Client: The target is a RelE/StbE family addiction module toxin from the Terrabacteria group.

Target sequence: MYEVEILPRALGDMNEAVSYIARTLHSPNAAQSLAVGLNAAIEGLSEYPYSHPAYVPIRSLRHEYRRIMVGNYAVFYWVDEAASTVTVARVVYAKRDLNHQLR

Starting binder: SLKELFFKEADKLEKEAKNLKSSKASIVVAFAYFAGAEAKFVEYVRKSGSSDEESLKKYKLLKKLYEDFVKKNQ

Predicted structure:
Amino acid sequence: MYEVEILPRALGDMNEAVSYIARTLHSPNAAQSLAVGLNAAIEGLSEYPYSHPAYVPIRSLRHEYRRIMVGNYAVFYWVDEAASTVTVARVVYAKRDLNHQLR
Amino acid sequence: SLKELFFKEADKLEKEAKNLKSSKASIVVAFAYFAGAEAKFVEYVRKSGSSDEESLKKYKLLKKLYEDFVKKNQ
Repeated sequence: MYEVEILPRALGDMNEAVSYIARTLHSPNAAQSLAVGLNAAIEGLSEYPYSHPAYVPIRSLRHEYRRIMVGNYAVFYWVDEAASTVTVARVVYAKRDLNHQLR
Repeated sequence: SLKELFFKEADKLEKEAKNLKSSKASIVVAFAYFAGAEAKFVEYVRKSGSSDEESLKKYKLLKKLYEDFVKKNQ
């Protein structure tokens, strides 16, 4: 089993995403569904942290990130096998559709 | 009615708070439900021109419930 740590930035990311959907988009049911999905995905990392694909960008990073998709949001985390820990670092809007961004 | 929708969202938060596992990630769930109830309360008050005592008392209880949950799980 792994101990799951959540960086303060990742907590802020999640609160910001949920707040945006609930308040700005006026979609509280969608915000609730996202929050439940994020919580379930993060809780599952204590048992199966390798069940999600590695995220390997062109740039080198300090950590070997893995990614979980929860709706349109990506949860980025890494595993420290020696310490038996999982660190959730960021939660970001991952559906930056290239067509949507370029329009 | 808008009052009924607010109390429906309030019931959801109260039930969810009882069932949530204590963790830092569960704070986000509590926040999502509180934001939903708050949005309905604000809409109700805006359209009614004021709030009644029952609805205001419920809103204050929900806010305290959320704040206590955050304190417990920080």

Consultant: All structures and effects here come from computation, not experiment.

Client: Is K24->I in the binder a neutral change as far as binding goes?

Consultant: No, it's predicted to be very detrimental. K24, in the binder's second helix, only grazes the target's I6 and L11, yet with isoleucine no reliable pose emerges. Such light contacts don't explain the loss. The starting design remains our template.

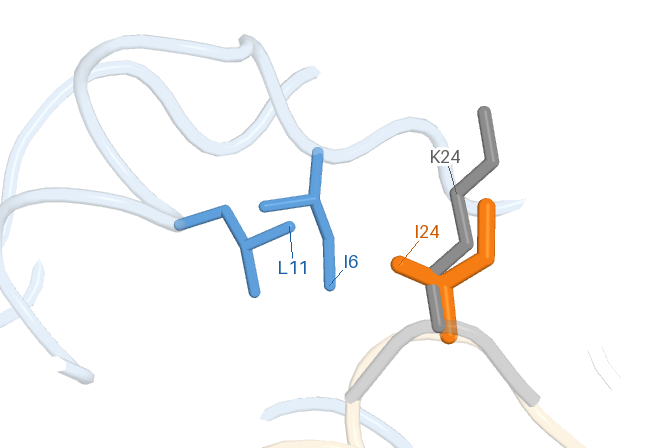
K24->I near the target's I6 and L11, with the old side chain gray, the new one orange and target residues blue. Only one of the repeated predictions is pictured each time, with dashes for its possible hydrogen bonds; some don't hold up in repeat predictions, and the text doesn't count them.

Client: Tell me if S26->V compromises binding.

Consultant: Yes, predicted binding is compromised. Valine keeps this position's backbone hydrogen bond to the target's N39, and the binder's F31 gains contact with target N15. However, binder K12 and A32 lose their contacts with target Q32, and binder V28 leaves target V18. The branched side chain may disturb how the helix sits.

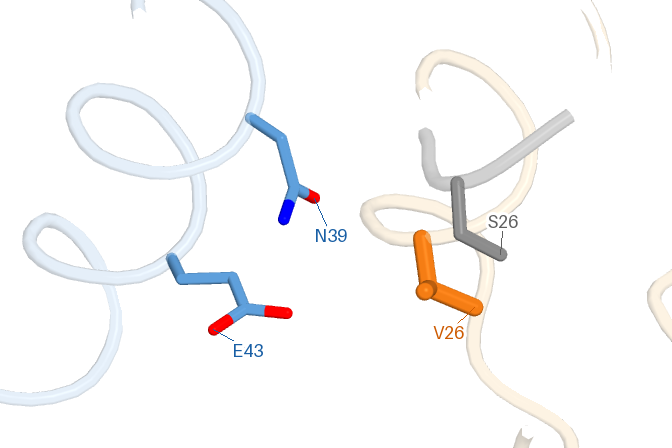
S26->V with the target's N39 and E43.

Client: Does the mutant with K24->R and V28->A bind more tightly than the template?

Consultant: No, predicted binding is weaker. Arginine only brushes the target's I6. V28 rests against the target's M14, V18 and A35, whereas alanine makes no lasting contact. The pose shifts, and binder K12 loses its hydrogen bond to target Q32. Uncovering that hydrophobic patch is a plausible cause, though the two mutations aren't separated.

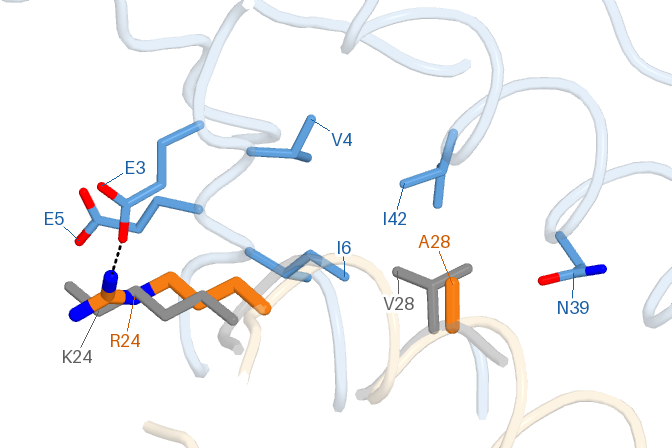
V28->A and K24->R, with the old binder laid onto the new pose and target residues including I6, N39 and I42.

Client: What do Y33->E and A35->M do to the strength of the complex?

Consultant: They weaken it greatly in the prediction, leaving no dependable pose. The binder's Y33 lies against target Q32, and its A35 just reaches target A22 and R23. Trading a ring for a charge may cost packing, or methionine may crowd the interface.

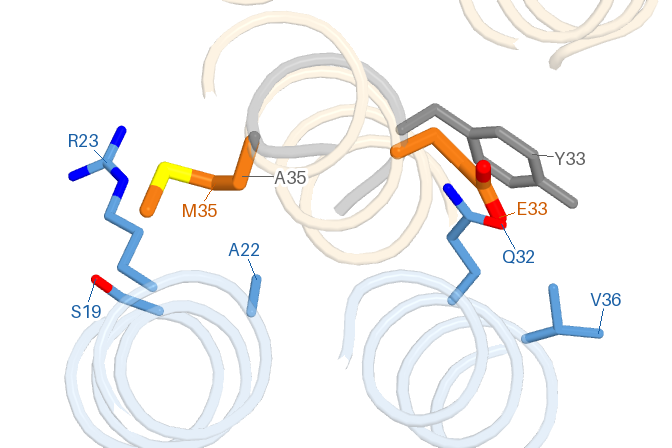
A35->M and Y33->E laid onto the earlier pose, with the target's S19, A22, R23, Q32 and V36.

Client: Does the mutant with V28->R, F31->Y and A32->L retain less affinity than the template?

Consultant: Yes, it's predicted to retain far less, and its placement is uncertain. Arginine brings a charge to the hydrophobic patch under V28, a likely poor match. The binder's F31 normally covers target V18, S19 and R23, and its A32 sits against target Q32, so other contacts are at stake too.

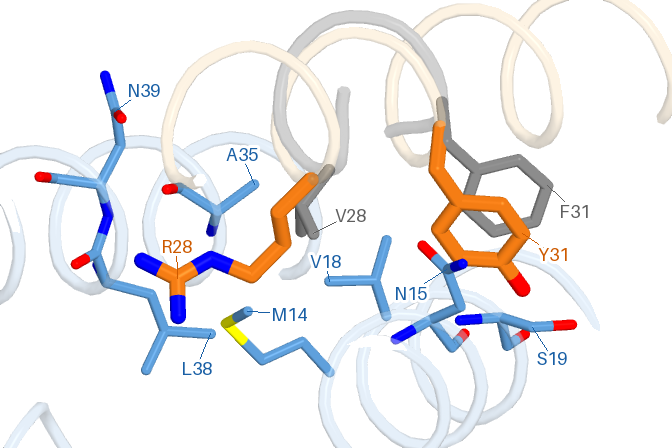
F31->Y and V28->R laid onto the earlier pose, with target residues including M14, V18, S19 and A35.

Client: Are A25->D and F31->Y together neutral for binding?

Consultant: No, they're predicted to be highly detrimental, with no convincing pose. The binder's A25 nestles against target N39 and I42, where a charged aspartate could be costly to bury. Tyrosine adds just a hydroxyl to the ring at 31, but this pair can't tell us which mutation is responsible.

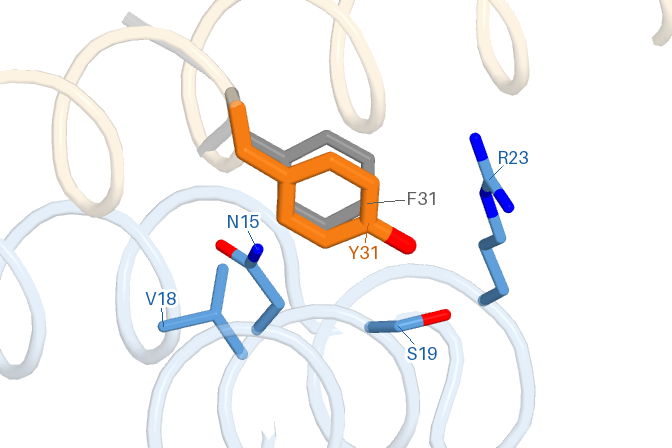
F31->Y laid onto the earlier pose, with the target's N15, V18, S19 and R23.

Client: Tell me if E9->Q, A32->P and E38->D compromise binding.

Consultant: Yes, severely, according to the prediction, and no trustworthy pose remains. In the template, E9 in the first helix hydrogen-bonds to target Q32, A32 touches that same residue, and E38 forms a salt bridge with target R23. Proline may break the second helix, while the shorter aspartate might struggle to reach the arginine.

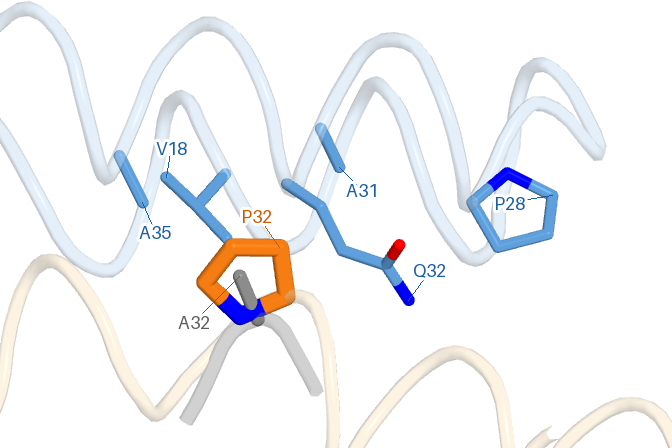
A32->P laid onto the earlier pose, with the target's V18, P28, A31, Q32 and A35.

Client: Does the mutant with S26->A and A32->G bind more tightly?

Consultant: No, predicted binding is much weaker, without a reliable pose. S26 bonds to target N39 through its backbone, which alanine could in principle preserve. Glycine removes the methyl group facing target Q32 and tends to loosen helices. That may be the problem, though neither mutation appears alone.

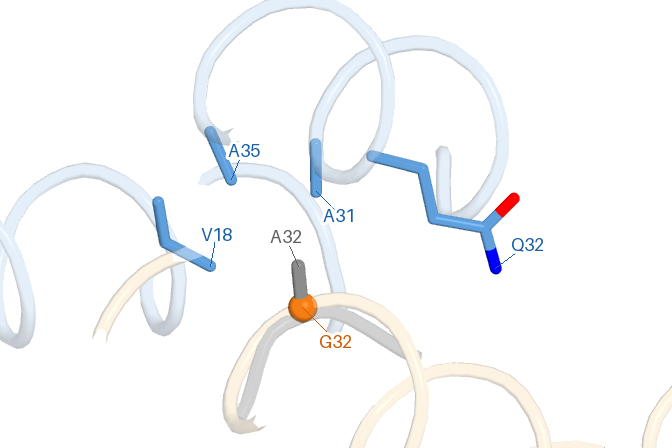
A32->G laid onto the earlier pose, with the target's V18, A31, Q32 and A35.

Client: What do A25->S and V28->L do to the strength of the complex?

Consultant: They're predicted to strengthen it. Serine stays against the target's N39 and adds a hydrogen bond to it. Leucine keeps valine's contacts with target M14, V18 and A35 and extends to N15 and L38, apparently filling the patch better. This mutant becomes the template.

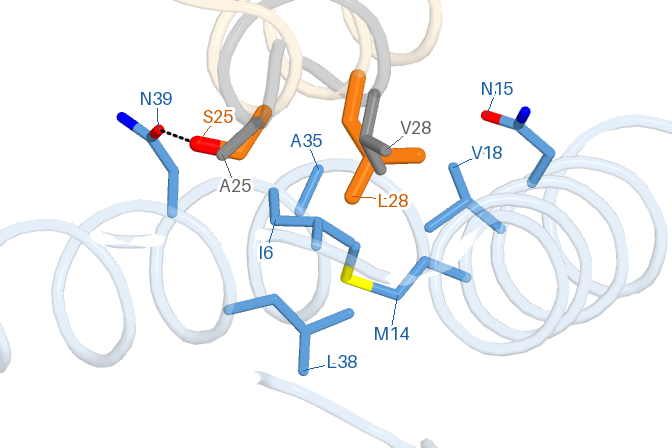
V28->L and A25->S with target residues including M14, N15, V18, A35, L38 and N39.

Client: Does the mutant with K12->N and F31->Q retain less affinity than this template?

Consultant: Yes, far less is predicted. K12, in the binder's first helix, hydrogen-bonds to target N29 and Q32, but the shorter asparagine holds neither. Glutamine only skims target N15, V18 and S19, in place of the ring's firm packing. Binder L28 also loses target V18 and A35, so the damage seems to spread.

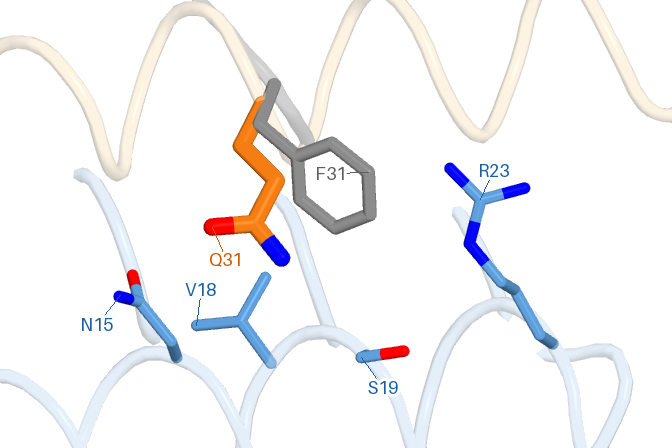
F31->Q with the target's N15, V18, S19 and R23.

Client: Is L28->F a neutral change?

Consultant: No, it's predicted to be strongly detrimental. Of leucine's partners on the target, phenylalanine keeps only M14, losing N15, V18, A35 and L38. I infer that shape matters as well as hydrophobicity here, and that a rigid ring fits poorly.

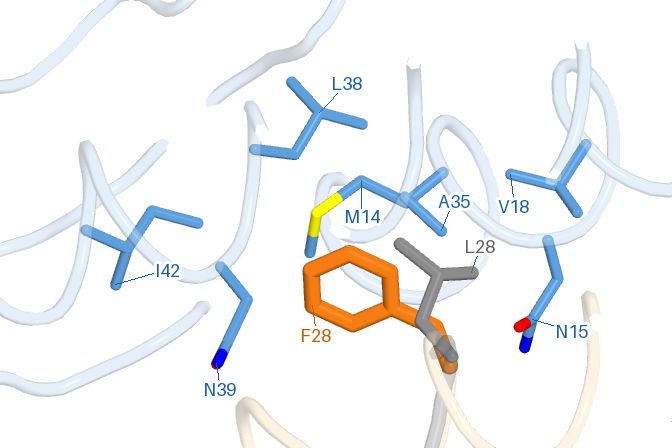
L28->F with target residues including M14, N15, V18, A35 and L38.

Client: Tell me if S25->A compromises binding.

Consultant: Yes, binding is predicted to suffer. The hydrogen bond to target N39 disappears, alanine finds no stable contact, and the binder adopts a different pose. Since this reverses just one of the two mutations we kept, it suggests serine contributes in its own right.

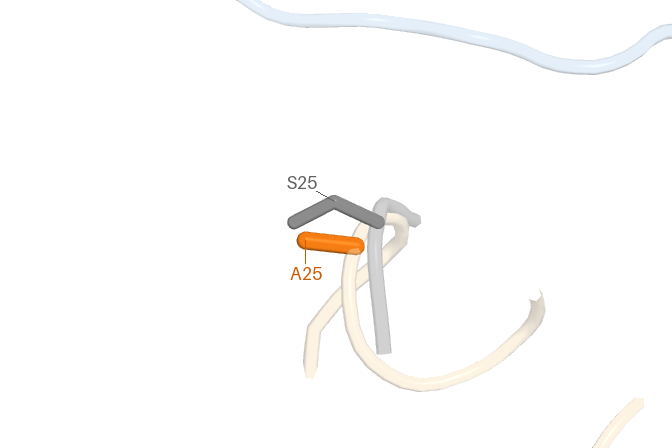
S25->A with the old binder laid onto the new pose, where no target residue is close enough to be drawn.

Client: Does the mutant with K21->R and S25->A bind more tightly than the template?

Consultant: No, it's expected to bind more weakly. Position 21 lies in a binder loop, and either side chain only grazes target E43. Alanine does rest against target N39 this time, but cannot replace the hydroxyl's hydrogen bond, which again seems to matter.

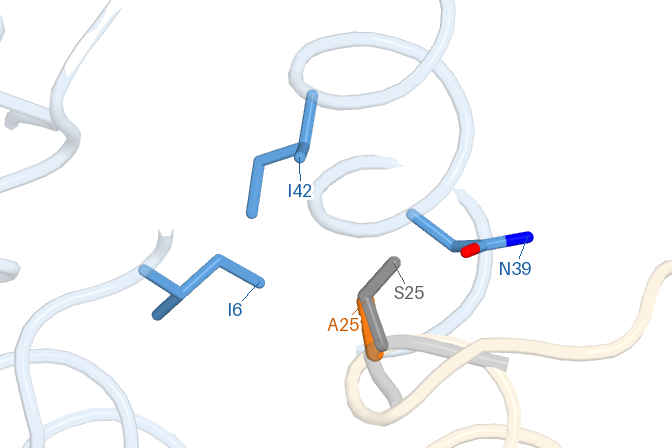
S25->A with the target's I6, N39 and I42.

Client: What does Y33->F do to the strength of the complex?

Consultant: It strengthens the modelled complex. The ring stays against target Q32 and now also contacts target V36. Without its hydroxyl, it probably suits that nonpolar neighbor better. We carry this mutation into the template.

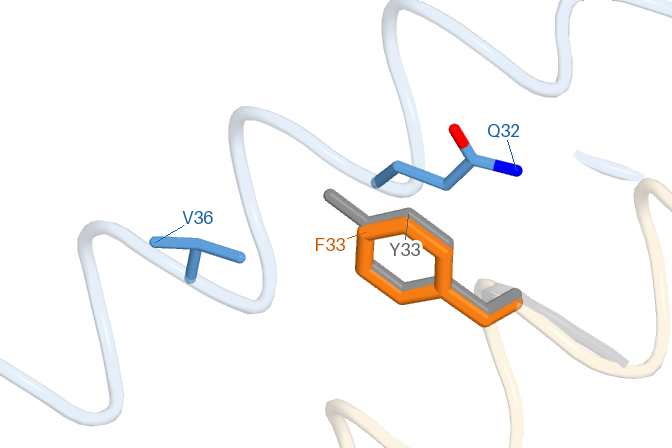
Y33->F with the target's Q32 and V36.

Client: Does the mutant with S26->A, L28->A and F33->H retain less affinity?

Consultant: Yes, much less in the prediction. None of the new residues keeps a lasting contact, so the backbone bond to target N39, leucine's hydrophobic patch and the ring's packing on target Q32 and V36 all go. The pose shifts, and binder K12 loses target Q32. With so much removed together, no single mutation can be blamed.

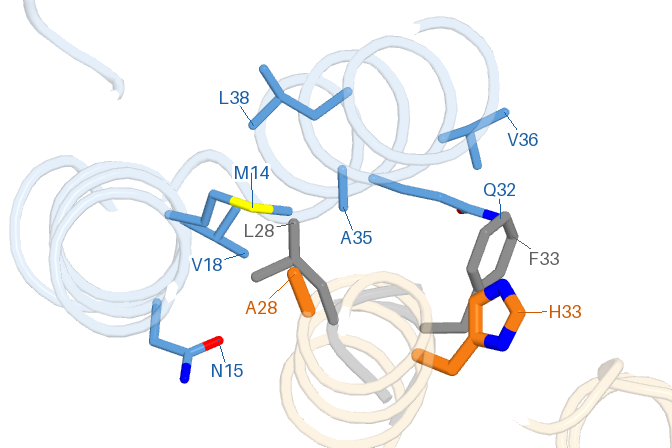
L28->A and F33->H with target residues including M14, V18, Q32, V36 and L38.

Client: Are F31->Y, A39->I and K71->E together neutral for binding?

Consultant: No, they're predicted to be beneficial. Tyrosine still covers target V18 and S19, and now hydrogen-bonds to S19 and R23. Isoleucine reaches target A22 and R23, where alanine had no stable contact. Position 71, in the binder's third helix, has none before or after. The credit can't be divided, but all three enter the template. The earlier losses involving F31->Y may therefore reflect its companion mutations or the older template.

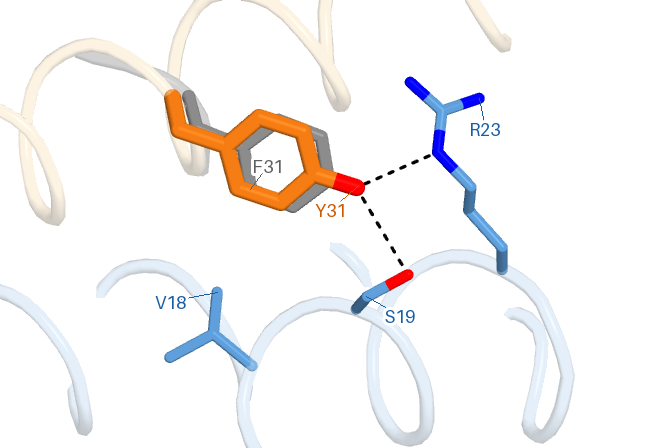
F31->Y with the target's V18, S19 and R23.

Client: Tell me if E9->K and A32->R compromise binding.

Consultant: Yes, a large loss is predicted. Both original residues hydrogen-bond to target Q32, with A32 using its backbone and also packing there. Lysine makes no lasting contact, and arginine lies against target N39 in a different pose. Reversing the charge at 9 or crowding position 32 could each dislodge the binder.

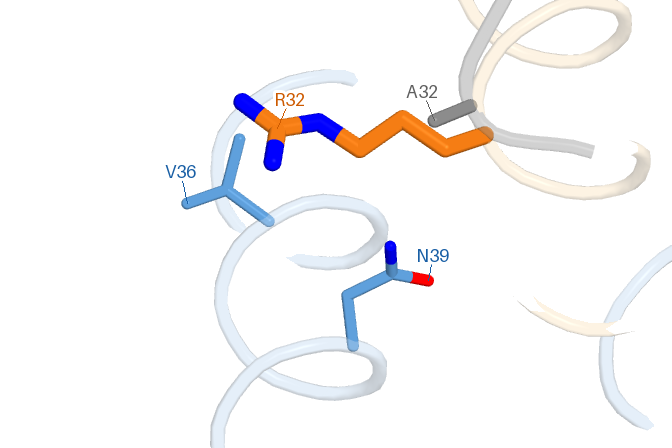
A32->R with the old binder laid onto the new pose, beside the target's V36 and N39.

Client: Does the mutant with S25->N and Y31->R bind more tightly than the template?

Consultant: No, predicted binding is weaker. Asparagine touches target I6, giving up serine's contacts with N39 and I42. Arginine hydrogen-bonds to target N15, but tyrosine's contacts with V18, S19 and R23 are lost. Binder S26 also loses its backbone bond to target N39. Being polar is apparently not enough without the right geometry.

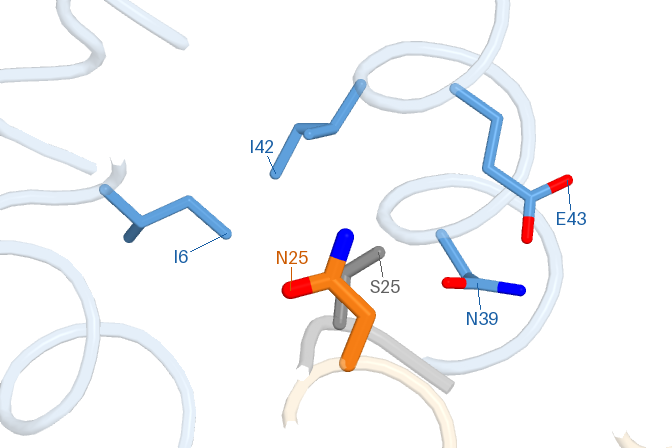
S25->N with the target's I6, N39, I42 and E43.

Client: Which design comes out best overall?

Consultant: The template carrying A25->S, V28->L, F31->Y, Y33->F, A39->I and K71->E. It's predicted to bind far better than the starting design, with a confidently modelled interface.

Final binder: SLKELFFKEADKLEKEAKNLKSSKSSILVAYAFFAGAEIKFVEYVRKSGSSDEESLKKYKLLKKLYEDFVEKNQ

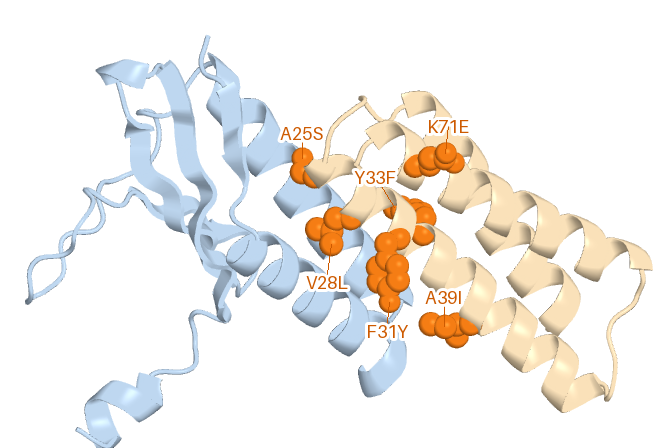
The whole final complex, with the target pale blue, the binder pale orange and side chains that differ from the start as orange spheres.

Client: What does this target want from a binder?

Consultant: The predictions favor a helix laid against the target's helices, with leucine at binder position 28 filling the patch around target M14, V18, A35 and L38. Beside it, binder V29 packs against target A35, V36 and N39. Serine at 25 and the backbone at 26 hydrogen-bond to target N39, while phenylalanine at 33 covers target Q32 and V36.

The best design also has tyrosine at 31, combining packing with hydrogen bonds to target S19 and R23, plus isoleucine at 39 and a salt-bridging glutamate at 38 against that same arginine. Binder E9, K12 and a small alanine at 32 hold target Q32.

The predictions disfavor isoleucine at 24, alanine at 25, valine at 26 and phenylalanine at 28. On the less certain evidence of combined mutations, they also argue against shrinking or charging position 28, charging 25, losing the ring at 31 or 33, and replacing alanine at 32.